# Mutating a minibinder against a bacterial acyl-CoA hydrolase

The binder covers a β-sheet face of a bacterial acyl-CoA hydrolase, along with neighbouring loops and a short helix. Hydrophobic side chains fill the middle of this surface, and charged ones ring it.

Target: MTEVKGKTANESRVFKTSRVFPTDLNDHNTLFGGKILAEMDMVASISASRHSRKECVTASMDWVDFLHPVRSSDCVSYESFVIWTGRTSMEVFVKVVAEDLISGEKRIAATSFVTFVALSKENNPVPVPRVTCRTASYT

Starting minibinder, 76 residues: QRFEEAEKKLFELLKKFGLAQEIRVVRKFLKRFKKRNMDEEVFVEVIELLFNSEDGTVDDEEFKEIAEAIIEILEQ

The predicted pose of the binder on its target:
């Protein structure tokens, strides 16, 4: 009886929206890439914990694309969810959307895949639920 | 060749529905599907989340066409 009930990707979805603050801008008046990376890791870690119900550690951040700059006039949104699991690991997709608050134009500013490992209280890797579709129990 | 034709069809649908920016991301998801040997139904649902965030960028009929094109690729 070691099987863990599966969860859908939507069950781990995290959404965070914020303004761009002056202290987070670089000399070119765009949001620091390092700030974006930190926020991506933070929201992804919440997705990992929602999926596993465990403390998680970041193992890697992969395929980070910075596709468009984020400017002071933008609202920035981060969305993440678990897309795949190994035995103790979770792969979390993160999408960053910049919205020009005046025009309403939206664009994908960054994406990444972040890998987490679920840990017990003793800091040992532990199994995580598989990712299933919402009709898995039906079919 | 058949893979290329199916992929071209998918990308043309994405452009048609105003999702040209998502092509690069979808390509990454397709590579992840193959690498991870994901279940097709799970993969389609994961892709659905990519397009149907809180913003509601794709309606159900548009996604149905996209999903059919994705399944055609996956069954190559």
């Amino acid at each position: 009886m070691t099987e863990v009930k599966g969860k859908t990707a939507n069950e781990s979805r995290v959404f965070k929206t914020s303004r761009v603050f002056p202290t987070d801008l670089n000399d070119h008046n765009t949001l620091f890439g390092g700030k974006i990376l930190a926020e991506m890791d933070m929201v992804a870690s919440i997705s990992a914990s929602r999926h596993s119900r465990k403390e998680c550690v970041t193992a890697s951040m992969d395929w980070v694309d910075f596709l468009h700059p984020v400017r002071s006039s933008d609202c920035v949104s981060y969305e993440s969810f678990v897309i795949w699991t190994g035995r103790t690991s979770m792969e979390v997709f993160v999408k960053v959307v910049a919205e020009d608050l005046i025009s309403g134009e939206k664009r994908i500013a960054a994406t990444s895949f972040v890998t987490f490992v679920a840990l017990s209280k003793e800091n040992n890797p532990v199994p995580v639920p598989r990712v299933t579709c919402r009709t898995a129990s039906y079919t | 060749q058949r893979f290329e034709e199916a992929e071209k069809k998918l990308f043309e649908l994405l452009k048609k529905f105003g999702l040209a920016q998502e092509i690069r991301v979808v390509r990454k998801f397709l590579k992840r599907f193959k690498k991870r040997n994901m279940d097709e139904e799970v993969f389609v649902e994961v892709i659905e989340l990519l397009f149907n965030s809180e913003d509601g960028t794709v309606d159900d009929e548009e996604f149905k066409e996209i999903a059919e094109a994705i399944i055609e690729i996956l069954e190559q």

The binder's second helix lies across target I83, F93 and F113, while its third reaches target F81 and the loop around C133. All structures and effects on binding here come from computation, not experiment. Each candidate is built on the baseline, the best design so far, and compared with it.

## K28R + M38F + L49H + E54S

Binder K28 contacts target W63, D65 and F113, and M38 grazes I83 and W84. Binder L49 rests against target A9, N10 and F81, and E54 against F15. Predicted binding is weaker.

H49 hydrogen-bonds to target R13, but R28 lacks the bond to target W63's backbone, F38 makes no lasting contact and S54 leaves target F15. Any of these losses could contribute.

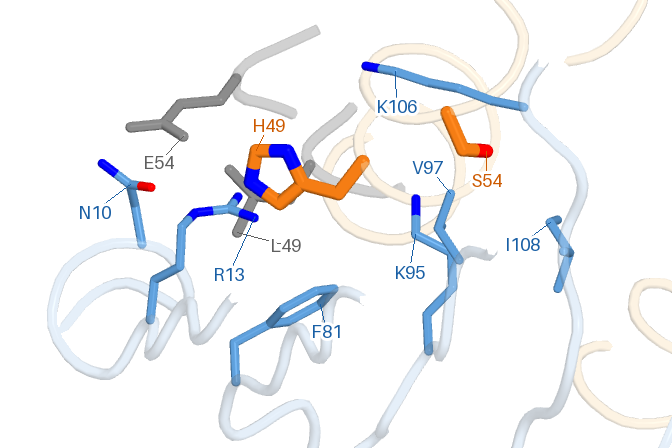
L49H + E54S near target R13, F81 and K106, with old side chains gray, new ones orange and target residues blue. Throughout, dashed lines are the polar contacts of just the one model drawn; the text counts only contacts that most of the models share.

## R36Q + D55S

Binder R36 lies against target W84 and pairs with E91, while binder D55 skims target K106. Predicted affinity is essentially unchanged, so the baseline stays.

Q36 hydrogen-bonds to both of arginine's partners, and S55 meets target V97. The salt bridge at position 36 seems replaceable.

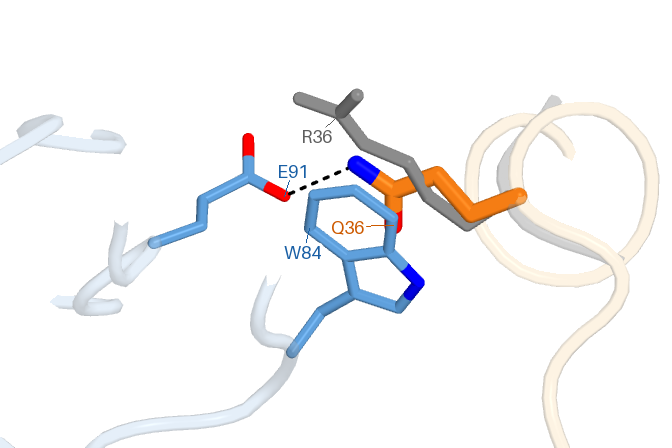
R36Q beside target W84 and E91.

## R36H + E41N

Binder R36, next to target W84 and E91, now changes with E41, which only brushes target C133 and T135. The modelled interface improves, and both mutations enter the baseline.

H36 keeps both partners, hydrogen-bonding to target E91, and N41 bonds to target Y138's backbone. Either polar contact could explain the gain.

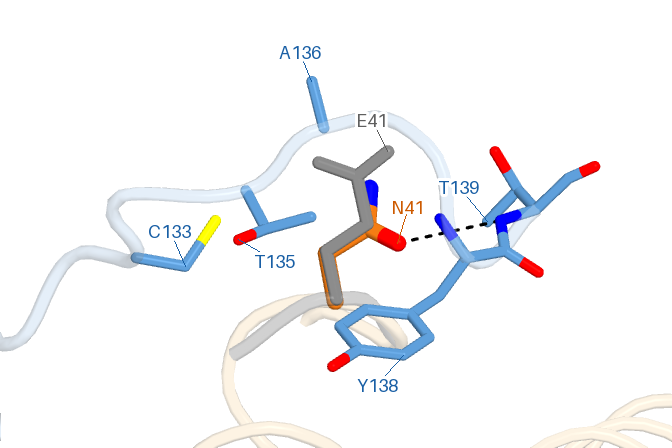
E41N near target C133, T135 and Y138.

## Q21Y + N41F + E45Q + N52Q

Binder Q21 and N41 bond to the target backbone at I108 and Y138. Binder E45 pairs with target R134, and N52's backbone bonds to target R13. This set is predicted to impair binding.

All those bonds disappear, although Q45 still holds R134's backbone. The aromatic rings probably cannot substitute for well-placed amides.

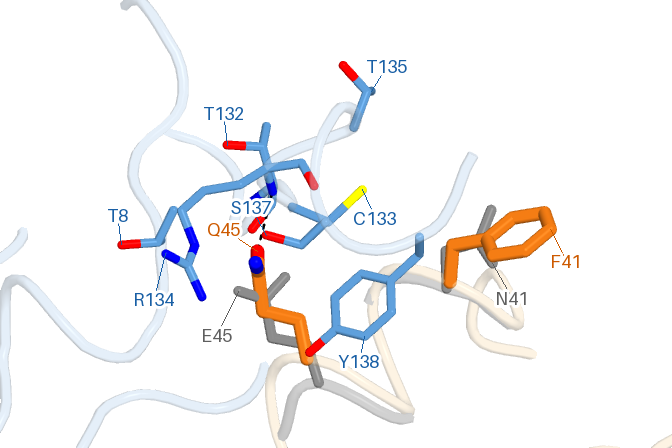
E45Q + N41F near target C133, R134 and Y138.

## Q21F + K35A + E40N + A67L

Binder Q21 bonds to target I108's backbone, whereas binder K35, E40 and A67 make little or no contact. Predicted affinity is lower.

F21 still touches I108 but has no side-chain hydrogen-bonding group, a plausible cause. Binder N41 also loses its bond to target Y138.

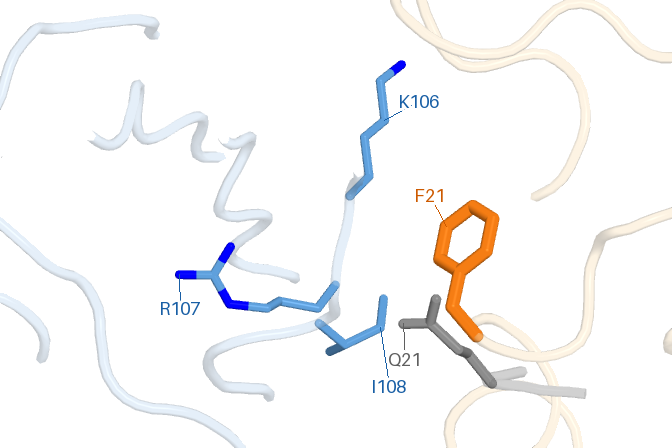
Q21F beside target K106, R107 and I108.

## R24I + V42A

Binder R24 grazes target L67, and V42 sits against target V131, T132 and C133. Predicted binding stays about level, and neither mutation is kept.

I24 makes no lasting contact and A42 hardly reaches the loop. New contacts from the second helix to target W63 may compensate.

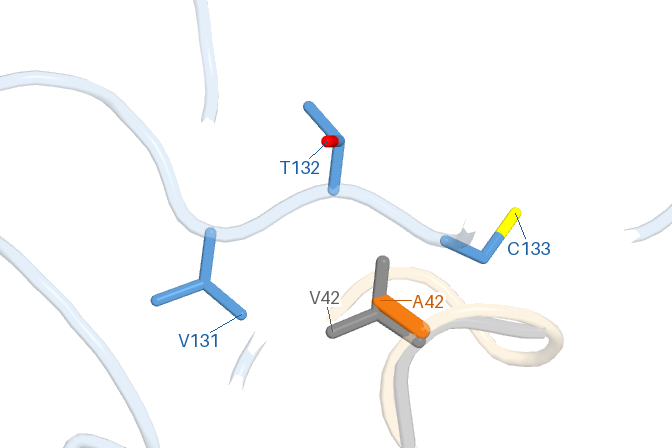
V42A beside target V131, T132 and C133.

## R32Q

Binder R32 forms salt bridges with target D62 and E91 and lies over I83 and F113. The modelled interface is about as good as before, leaving the baseline in place.

Q32 hydrogen-bonds to target E91 and still touches F113. Binder K28 and K31 gain contact with target W63, perhaps offsetting the lost charge pairs.

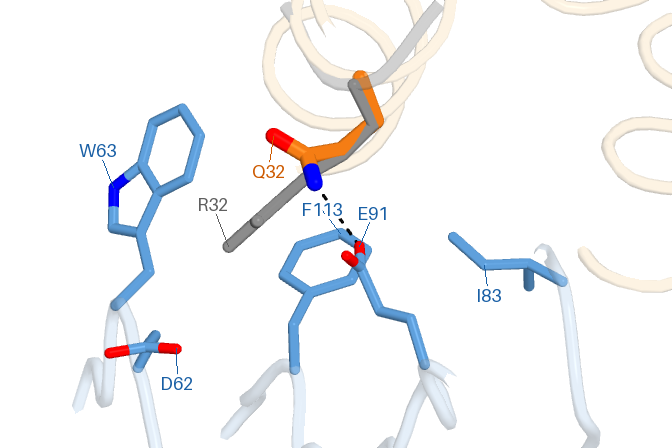
R32Q among target D62, E91 and F113.

## N41W

Binder N41 touches target Y138 and bonds to its backbone. Tryptophan here is predicted to impair binding.

W41 lies against target C133 instead, and binder Q21 loses its hold on target I108. The bulky ring may disturb the fit beyond its own site.

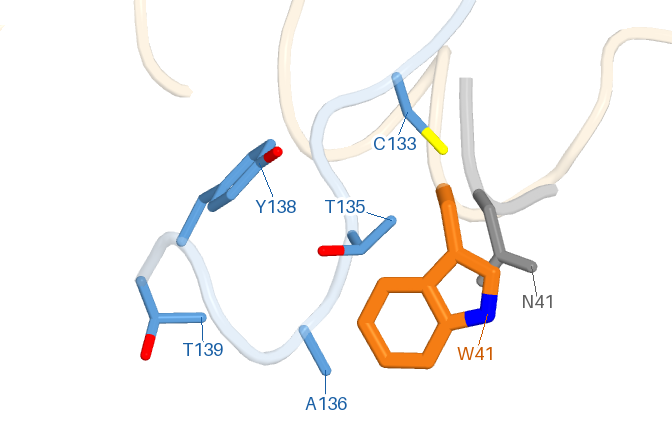
N41W near target C133 and Y138.

## R32Q + L49W + N52Q + D55Y

Binder R32 pairs with target D62 and E91, and D55 with target K106. Binder L49 nestles among target A9, N10, R13 and F81, and N52 bonds to R13. Predicted binding is far weaker.

W49 moves toward target E79 and F93, Q52 disengages, and Y55 loses the salt bridge. R32Q was neutral alone, so suspicion falls on the others, including a tryptophan that may be too large for leucine's site.

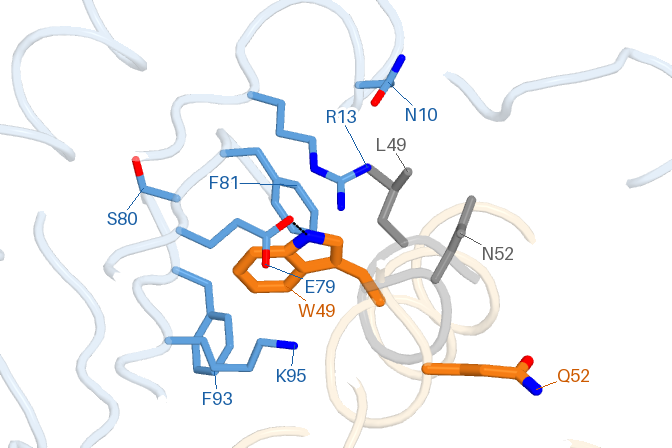
L49W + N52Q near target R13, E79 and F81.

## E22Y

Binder E22, on the second helix, touches target I108. With tyrosine, predicted affinity is higher, and E22Y is carried forward.

Y22 touches the same residue, and its ring probably suits that hydrophobic neighbour better than a carboxylate does. Binder V25 and M38 also gain contact with target T111 and W84, respectively.

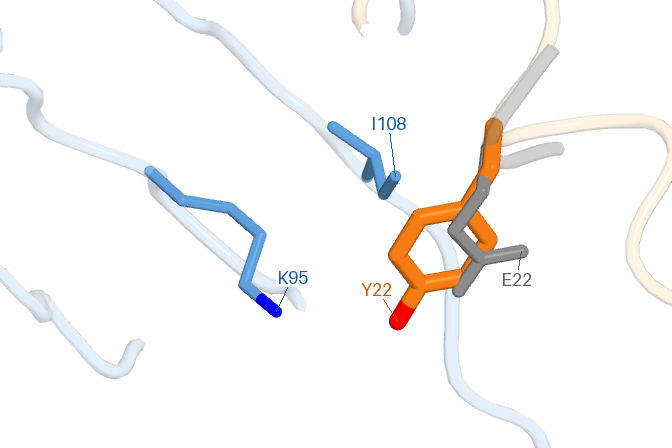
E22Y beside target K95 and I108.

## K28W + R32L + M38Y + E45L

Binder K28 and R32 pair with target D65, D62 and E91. Binder M38 touches target W84, and E45 bonds to target R134's backbone. The modelled interface deteriorates sharply.

W28, L32 and L45 still touch the target but form none of those bonds, and Y38 loses contact. Stripping the acidic patch of its partners is a likely cost.

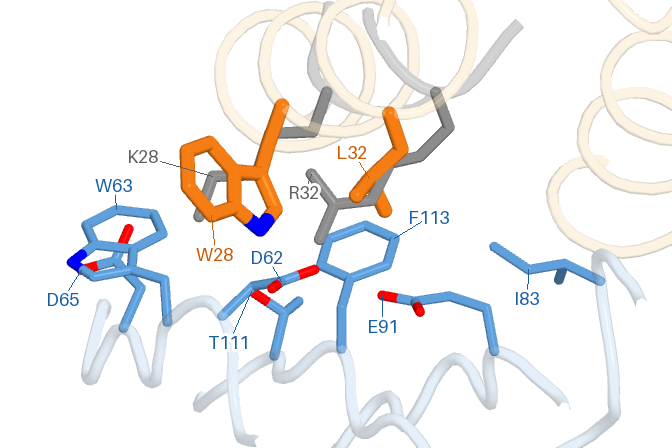
R32L + K28W among target D62, W63, D65 and E91.

## H36N + M38I

Binder H36 and M38 both touch target W84, and H36 bonds to target E91. Predicted binding is weaker for this pair.

Both replacements still reach W84, but N36 misses E91. That loss may outweigh a new bond from binder Y22 to target K95.

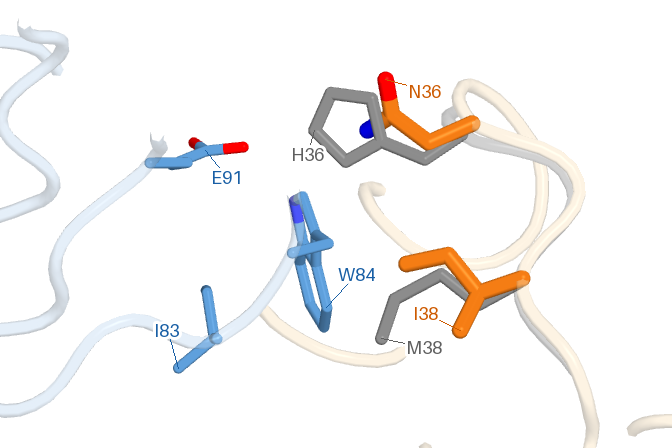
H36N + M38I near target W84 and E91.

## F29Y + V46I + E48R + L49M

Binder F29 covers target I83, F93 and F113, with V46 also against I83. Binder L49 meets target A9, N10 and F81, while E48 has no lasting partner. Predicted affinity is much lower.

I46 and M49 keep the old contacts, and R48 reaches target Y138. Y29 loses target I83, perhaps because its hydroxyl suits the hydrophobic centre poorly, but the contacts hardly explain so large a drop.

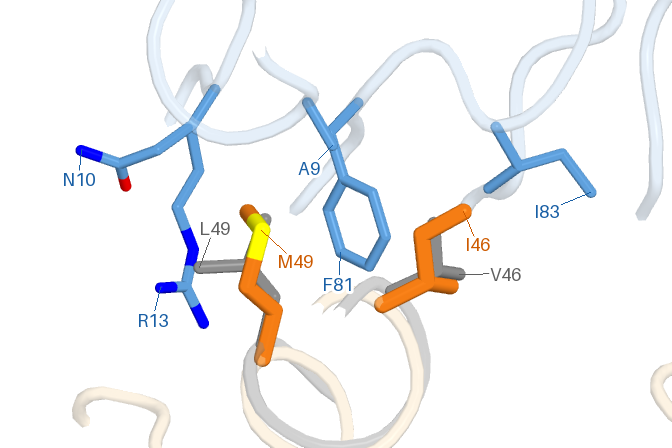
L49M + V46I near target N10, F81 and I83.

## R24F + E48V + L49E + L50D

Binder R24 pairs with target D65, and E48 is free. Binder L49 and L50 together cover target A9, N10, F81 and F93. The combination is predicted to impair binding severely.

E49 forms salt bridges with target R13 and R134, and D50 with K95, but the leucines' nonpolar contacts vanish. D50 also approaches the acidic target E79, and F24 cannot pair with D65. The new bridges apparently fail to repay these costs.

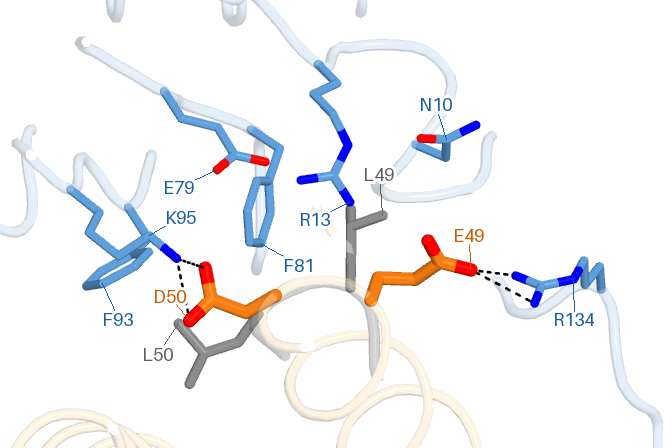
L49E + L50D among target R13, E79, K95 and R134.

## F29W + M38L + L49K + S53F

Binder F29 sits on the hydrophobic centre, M38 on target W84, and L49 by target A9, N10 and F81. Binder S53 skims target R13, E79 and K95. Predicted binding is much weaker.

The binder shifts position. L38 keeps target W84 and F53 reaches I108, but W29 loses target I83 and K49 lands near the positive target R134. Extra bulk and repulsion may both contribute.

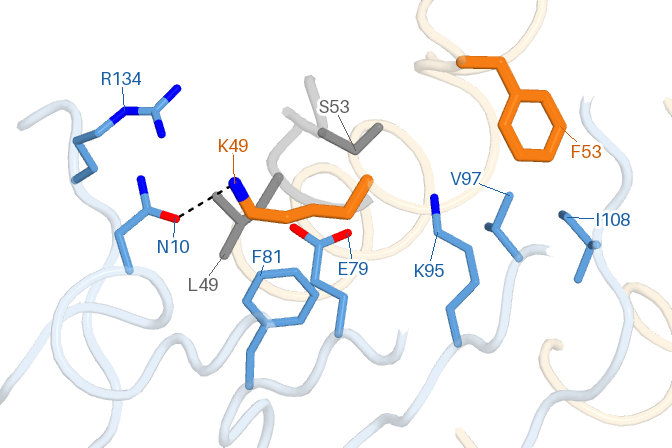
L49K + S53F near target F81, I108 and R134.

## R2K + R32K + V44L + E45D

Binder R2 and V44 have no lasting contacts. Binder R32 pairs with target D62 and E91, and E45 bonds to target R134's backbone. These mutations are predicted to improve binding, and all join the baseline.

K32 and D45 preserve those bonds, while L44 and D45 add contacts with target Y138, and K2 stays free. Extending the interface without sacrificing polar bonds may be what helps.

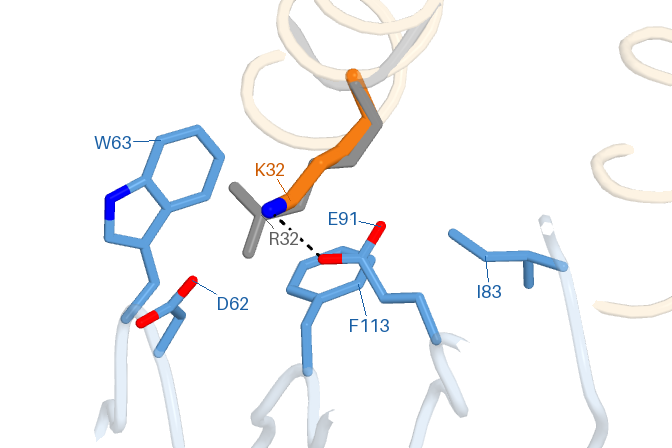
R32K among target D62, W63 and E91.

## K28R + D45E + V46Q + A67K

Binder K28 bonds to target W63 and D65, and D45 to target R134 and Y138. Binder V46 touches target I83, and A67 is free. The modelled interface improves, making this candidate the baseline.

R28 retains the salt bridge, the restored E45 holds R134's backbone, and K67 makes no lasting contact. Q46 reaches target F81 and bonds to I83's backbone, an attractive explanation that no candidate isolates.

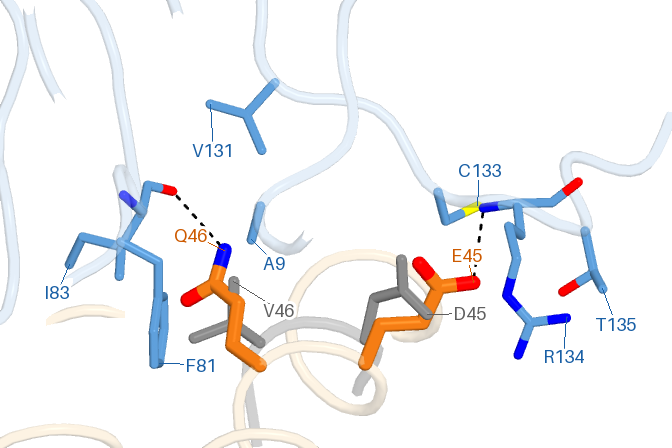
D45E + V46Q near target F81, I83 and R134.

## Y22H + F29L + K32E + E54W

Binder Y22 touches target I108, and F29 spans target F81, I83, F93 and F113. Binder K32 pairs with target D62 and E91, and E54 with target R13. Predicted affinity is far lower.

H22 keeps its contact, but L29 retains only F113, E32 faces the like-charged E91, and W54 trades its salt bridge for contacts around target V97. Reduced central coverage and mismatched charge probably combine.

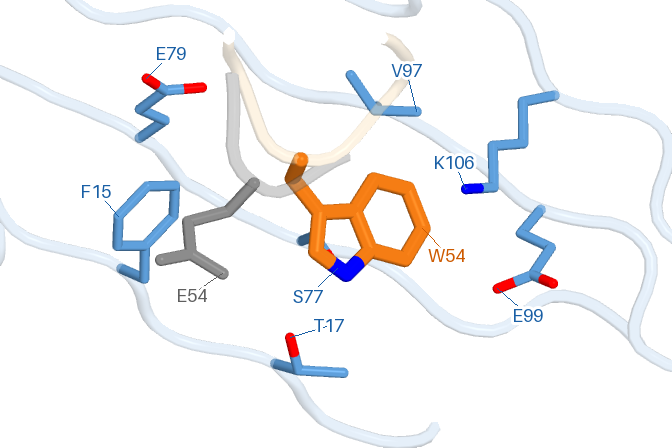
E54W near target F15, V97 and K106.

## The resulting design and what this target wants

The best design comes from the K28R + D45E + V46Q + A67K candidate. Relative to the start it carries R2K + E22Y + K28R + R32K + R36H + E41N + V44L + V46Q + A67K. Its predicted binding is far stronger, with a confidently modelled interface.

Final sequence: QKFEEAEKKLFELLKKFGLAQYIRVVRRFLKKFKKHNMDENVFLEQIELLFNSEDGTVDDEEFKEIKEAIIEILEQ

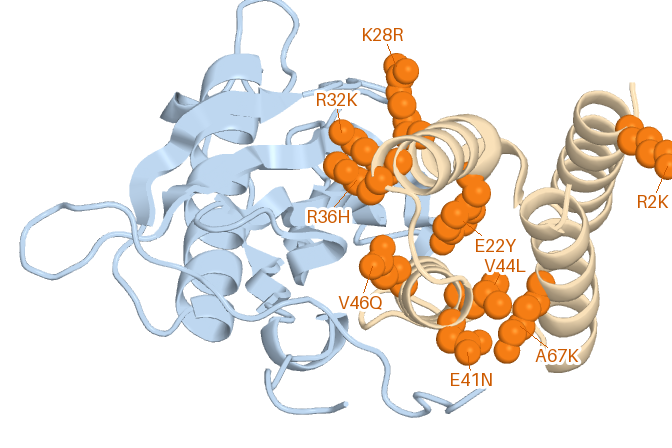
The final complex, with the target pale blue, the binder pale orange and side chains that differ from the start as orange spheres.

The predictions favor a hydrophobic centre of binder V25, F29, L49 and L50 over target F81, I83, F93 and F113. Every candidate changing F29, L49 or L50 fares worse, though always with other mutations present.

Around that centre, they favor positive side chains at binder 24, 28 and 32 facing target D62, D65 and E91, although I24 and Q32 are tolerated. Tyrosine at 22, beside target I108, is the only gain isolated by a single mutation. Binder Q21, E45 and Q46 supply hydrogen bonds to the target backbone, H36 engages target W84 and E91, and E54 pairs with target R13.

The modelled results argue against charges at binder 49 and 50, an acid at 32, bulky aromatics at 41, and aromatic replacements for Q21.